# Editing a minibinder against a universal stress protein

The target was a universal stress protein from the Terrabacteria group.

Target sequence: MYKNILIAIPIGERGNDIFEAGLKLAKQNNARITLCHILSLQYIAPTYVNASVYMPQSVLYVNDRAEMEKLLNNYKKKASDAGINHIETVITASSTPSLAITEVVAPGYSCDLIVCGCSEKKGLMKFLGSTAAEITKSAHCDVWVVKNKNE

Starting binder: DVIKALKRKGFTDDQDAVIYYLPDLEGEEKNAIAFIVDKKTKKALNLVVLFKFGDKWLISDIPKLN

Predicted structure:
């Protein structure tokens, strides 16, 4: 059914449940995997643009990227151990991660399914987080929102 | 390359670009940040965030710097 599955991995431990759900479906469909993380971009305006003097934002982006690359490489290794070798990783940044996923990464890799998590709100209420809601609203393909394994 | 992606968005005709390529842990340049500069004021107008797909560069965001 699906041939190209995008798995959107968040920061933290919830990423494992999302990855495992997407991996299982990719195995069942013999699908390719695009493993994706979008760093949330916090903007810091420079006072000057100068080739020799630049940029707290670029330094922060590099450090955060390396941490997520290590995480995605670990997931890629898990996929390889499970027999899935058609897997690519994508890391970029955006002030609007949902649109980066729906308008850039998924179309760019010809994904026909987006697997993502839902945000939890503290307390007794659980509901679809803003990023997941925007993904389901804006996507040009099917979306699977993976819930916490509390159920 | 990154210049081609910027030209497709119309950024380089009346603007300068300062491009920083960002290597991954293996040294492969799969990410880039470009600052778009007004030629007259020398003020940075936009940050452009790019990533590489195959042999092409795609723009993931164009936040404003105001």
């Amino acid at each position: 059914m699906y041939k190209n599955i995008l798995i959107a991995i968040p920061i933290g431990e919830r990423g494992n449940d999302i990855f495992e759900a997407g991996l299982k479906l990719a195995k069942q469909n013999n699908a390719r995997i695009t493993l994706c993380h979008i760093l949330s971009l916090q903007y810091i305006a420079p006072t000057y643009v100068n080739a020799s003097v630049y940029m707290p934002q670029s330094v922060l982006y590099v450090n955060d990227r390396a941490e997520m690359e290590k995480l995605l490489n670990n997931y890629k290794k898990k996929a390889s151990d499970a027999g899935i070798n058609h897997i690519e990783t994508v890391i970029t940044a955006s002030s609007t991660p949902s649109l980066a996923i729906t308008e850039v990464v998924a179309p760019g890799y010809s994904c026909d399914l987006i697997v993502c998590g839902c945000s939890e709100k503290k307390g007794l209420m659980k509901f679809l987080g803003s990023t997941a809601a925007e993904i389901t609203k804006s996507a040009h393909c099917d979306v699977w929102v993976v819930k916490n394994k509390n159920e | 390359d990154v210049i081609k992606a910027l030209k497709r968005k119309g950024f380089t005709d009346d603007q300068d670009a300062v491009i920083y390529y960002l290597p991954d842990l293996e040294g492969e340049e799969k990410n880039a940040i470009a600052f778009i500069v007004d030629k007259k004021t020398k003020k940075a107008l936009n940050l452009v965030v790019l990533f590489k797909f195959g042999d092409k560069w795609l723009i993931s965001d164009i936040p404003k710097l105001n």

All structures and binding effects here were computed rather than measured, and could be mistaken.

## Leu22→Ile

Under Leu22→Ile, predicted binding was better. In the binder's first strand, leucine had packed against target Tyr61, and isoleucine did the same. Elsewhere, binder Asp61 gained a hydrogen bond to target Ser94, while binder Asp24 stopped packing against target Glu69. A β-branched side chain suits a strand, which may have helped. Ile22 entered the working design.

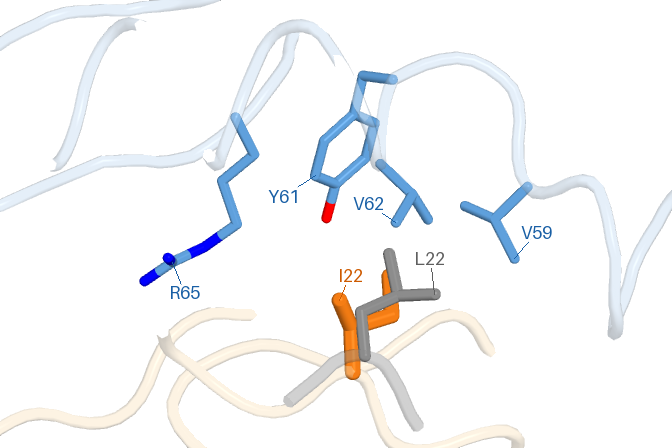
Leu22→Ile, with the old side chain in gray, the new one in orange, and target Val59, Tyr61, Val62 and Arg65 in blue. Here and below, any dashes link polar atoms that lie close in one sampled model; the text goes by what most predictions agree on, which may be fewer bonds.

## Phe53→Pro

Predicted binding fell after Phe53→Pro. The phenylalanine, in the third strand, had rested on target Gly108 and Tyr109. Proline lost Gly108 but still packed against Tyr109 and made a backbone hydrogen bond to it. Proline restricts the backbone and lacks an amide hydrogen, so strain in the strand may have outweighed that bond.

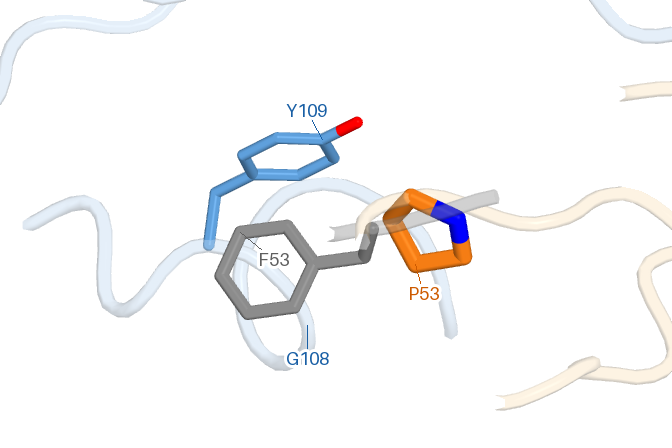
Phe53→Pro beside target Gly108 and Tyr109.

## Ile59→Ala

The Ile59→Ala variant's affinity was estimated to be far below the working design's, and no reliable bound structure emerged. Ile59, in the fourth strand, had only grazed target Val104, so direct contact hardly explains the drop. Its hydrophobic bulk may have supported the binder's own fold.

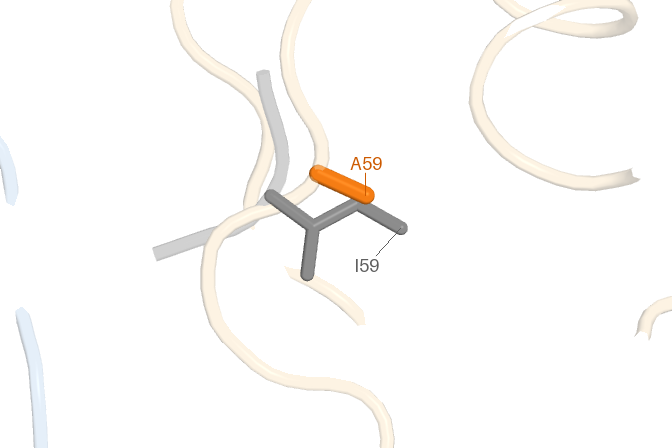
Ile59→Ala laid onto the earlier design's pose, with no target residue near enough to draw.

## Val49→Tyr

Val49→Tyr lowered predicted affinity sharply, leaving the binder without a dependable placement. The binder's Val49, in the third strand, had packed against target Ala93. A spot that suited a compact hydrophobic group probably could not accommodate a large ring tipped with a hydroxyl.

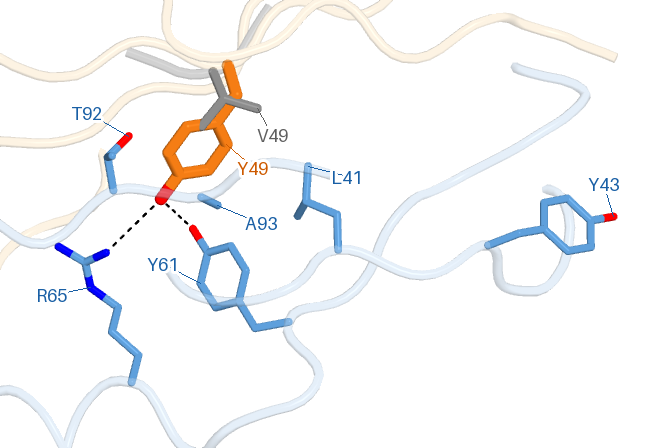
Binder Val49→Tyr among target Leu41, Tyr43, Tyr61, Arg65, Thr92 and Ala93.

## Leu50→His

Relative to the working design, Leu50→His was predicted to bind far worse, and the complex could not be modelled with confidence. Leu50 had only brushed target Thr92. Side chains alternate faces along a strand, so it likely pointed into the binder, where a polar imidazole could have disturbed the packing.

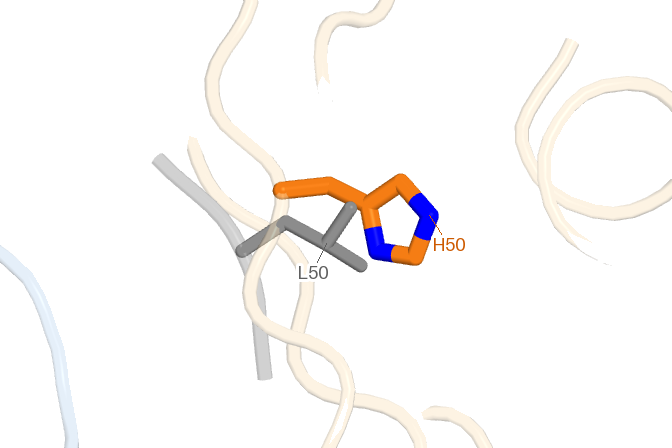
Leu50→His, with no target residue close enough to show.

## Asn31→Arg

Under Asn31→Arg, computed binding was much weaker, with no convincing bound arrangement. From the second strand, Asn31 had packed against target Arg65 and hydrogen-bonded both to it and to the backbone of target Ile91. A short, neutral amide can donate and accept hydrogen bonds at once. Arginine probably overshot these partners while bringing positive charge up to Arg65.

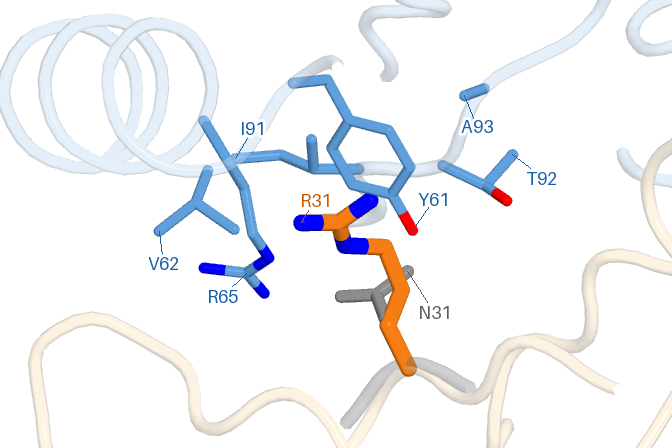
Asn31→Arg laid onto the earlier design's pose, with target Tyr61, Val62, Arg65, Ile91, Thr92 and Ala93.

## Leu25→Pro

Predicted binding dropped steeply after Leu25→Pro, and the binder's position became uncertain. This loop leucine had lain against Ala66, Glu69 and Lys70 on a target helix, with a backbone hydrogen bond to Glu69. Proline has less reach and cannot donate a backbone hydrogen bond, so it plausibly disrupted both kinds of contact.

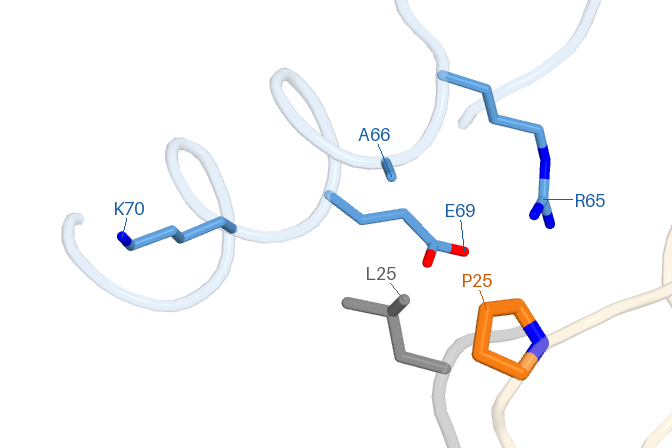
Leu25→Pro near target Arg65, Ala66, Glu69 and Lys70.

## Phe51→Leu

The Phe51→Leu variant's estimated affinity was lower than the working design's. From the third strand, the ring had spanned target Val90, Thr92, Val104 and Val105. Leucine held Val90 and Thr92 but lost the helical valines, suggesting that this patch needed a broader side chain. Binder Asn31 also lost its packing on target Arg65, and new contacts from binder Leu47 and Leu65 apparently did not compensate.

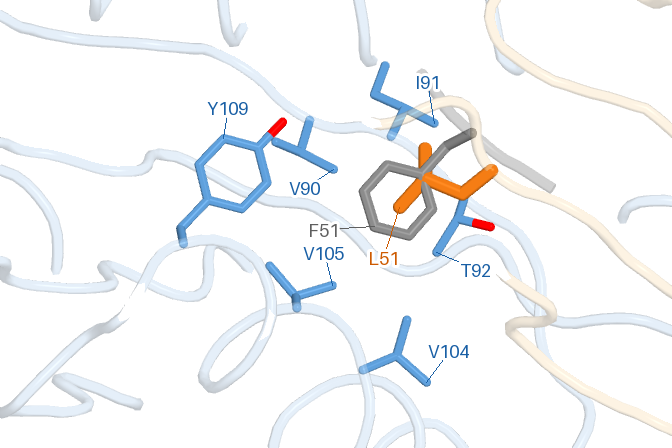
Phe51→Leu with target Val90, Ile91, Thr92, Val104, Val105 and Tyr109.

## Val49→Phe

Val49→Phe reduced predicted affinity. The binder's new ring kept valine's contact with target Ala93 and also reached target Leu41, Ile44 and Tyr61. However, binder Leu25 came off target Ala66, and binder Asp61 lost its hydrogen bond to target Ser94. The bulk may have nudged the binder out of place, and tyrosine's hydroxyl could account for that earlier variant's heavier penalty.

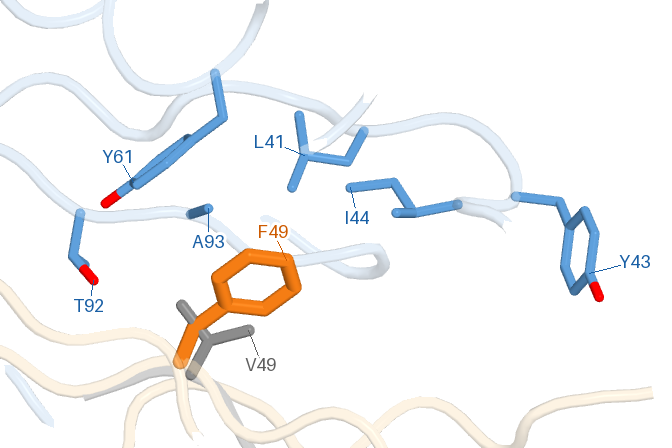
Binder Val49→Phe among target Leu41, Tyr43, Ile44, Tyr61, Thr92 and Ala93.

## Ser60→Gly

Compared with the working design, Ser60→Gly was expected to bind far worse, and it yielded no trustworthy complex. In the fourth strand, Ser60 had packed against target Thr92 and hydrogen-bonded to it and to the backbone of target Ala93. Glycine removed the hydroxyl and added flexibility, either of which could have loosened the hold on this target strand.

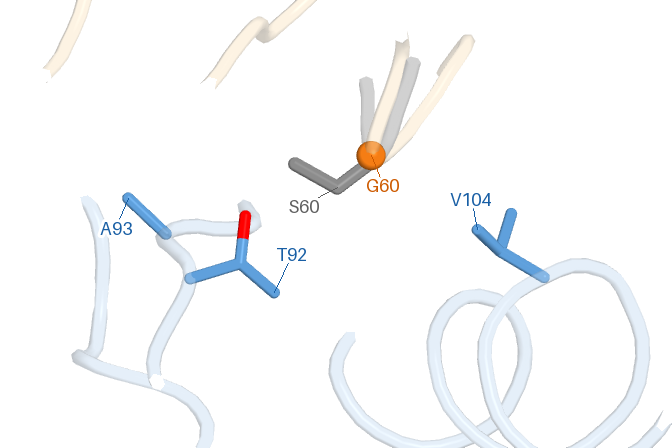
Ser60→Gly beside target Thr92, Ala93 and Val104.

## Lys30→Trp

Under Lys30→Trp, modelled binding was weaker. The second-strand lysine had made only glancing contact with target Arg65, and tryptophan did no more, although binder Asn31 gained packing against target Tyr61. These contacts leave the decline unexplained; a large aromatic with little to pack against may have been unfavorable.

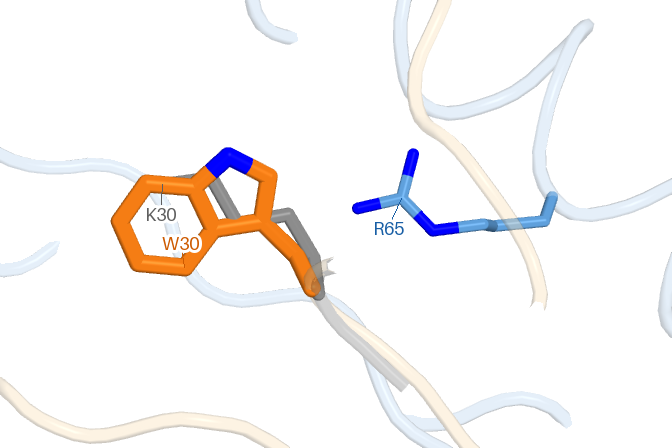
Lys30→Trp near target Arg65.

## Pro63→Lys

Predicted binding improved after Pro63→Lys. The fourth-strand proline had skimmed target Ser95, and lysine had no lasting contact with the target. Elsewhere, binder Ile22 reached target Val62 and binder Leu47 reached target Leu41, although binder Asp61 lost its hydrogen bond to target Ser94. The benefit was probably indirect, with a less constrained strand letting the binder settle better. Lys63 was carried forward alongside Ile22.

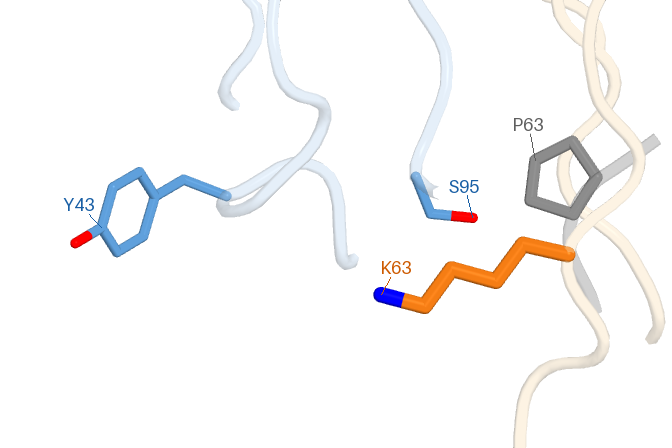
Pro63→Lys near target Tyr43 and Ser95.

## Tyr20→Val

The Tyr20→Val variant's affinity was estimated to be close to the working design's. In that design, this first-strand tyrosine only lightly touched target Val53, Tyr54 and Met55, and valine just grazed target Ser58 instead. Trading one marginal contact for another seemed to matter little, and Tyr20 stayed.

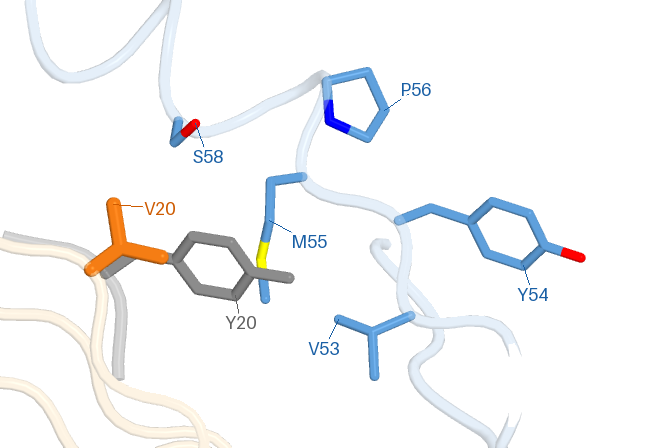
Tyr20→Val with target Val53, Tyr54, Met55, Pro56 and Ser58.

## Asp24→Asn

Asp24→Asn cut predicted affinity severely. The loop aspartate had sat near the like charge of target Glu69, whereas the neutral asparagine packed against that residue. Contacts shifted elsewhere too: binder Ile22 left target Val62, binder Asn31 lost a hydrogen bond to target Tyr61, and binder Leu47 moved from target Leu41 to Tyr43. Charge repulsion alone would suggest the opposite result, so the aspartate may have helped shape the loop.

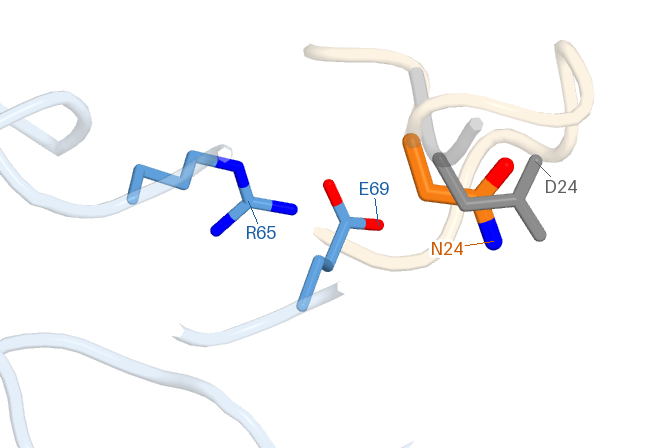
Asp24→Asn beside target Arg65 and Glu69.

## Phe53→Ala

Relative to the working design, Phe53→Ala was predicted to bind better. Alanine gave up target Gly108 but still packed against Tyr109. Binder Phe35 gained contact with the target's Val49, and binder Ser60 added a backbone hydrogen bond to target Ser94. Proline had lost Gly108 too, so a smaller side chain seemed to help only when it left the backbone unconstrained. Ala53 joined the working design.

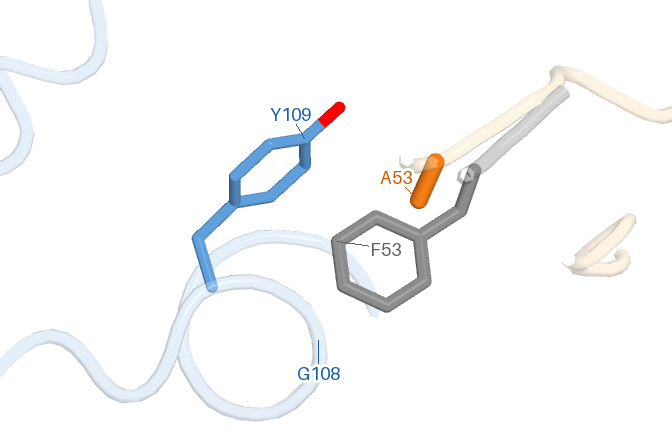
Phe53→Ala beside target Gly108 and Tyr109.

## Lys42→Ile

Under Lys42→Ile, predicted binding was worse. The loop lysine had been in faint contact with the target's Val49, and isoleucine only skirted the target's Thr47, Tyr48 and Val49. The contacts offer no clear cause, though a hydrophobic group left largely exposed could have been a liability. Lys42 was retained.

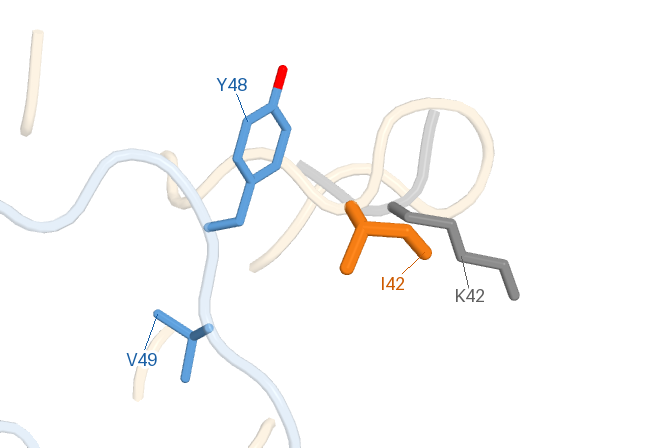
Lys42→Ile near target Tyr48 and Val49.

## The final design

The best design combined Leu22→Ile, Pro63→Lys and Phe53→Ala. It was predicted to bind far better than the starting binder, and its interface was modelled with confidence.

Final binder: DVIKALKRKGFTDDQDAVIYYIPDLEGEEKNAIAFIVDKKTKKALNLVVLFKAGDKWLISDIKKLN

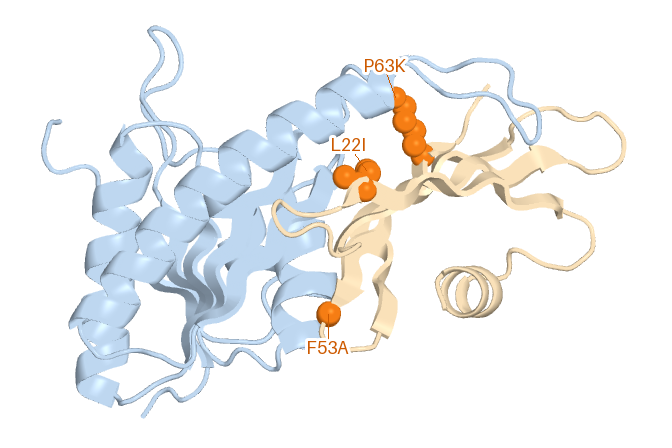
The final complex, with the target in pale blue, the binder in pale orange and the side chains that differ from the start as orange spheres.

## What this target wants from a binder

The predictions favored short polar side chains along the target's Ile91–Ser95 stretch. Binder Asn31 bridged target Ile91 and Arg65, while binder Ser60 hydrogen-bonded to target Thr92, Ala93 and Ser94. Binder Asp61 bonded to target Ser95, though it was never varied.

Around these, the models preferred hydrophobic groups of the appropriate size: a broad ring at binder position 51 over target Val90, Thr92, Val104 and Val105, a compact valine at 49 against target Leu41 and Ala93, and a small alanine at 53 beside target Tyr109. Along the helix carrying target Tyr61 and Glu69, they favored binder Ile22 and Leu25, together with Asp24 despite its charge. Binder Ile59 and Leu50 appeared important with little direct contact, whereas position 20 tolerated valine.

In the binder, the predictions argued against proline at 25, 53 or 63, aromatic rings at 49, arginine at 31, glycine at 60, and the hydrophobic replacements tried for Lys30 and Lys42. Overall, they rewarded a good fit of the whole binder more than extra contacts at any single position.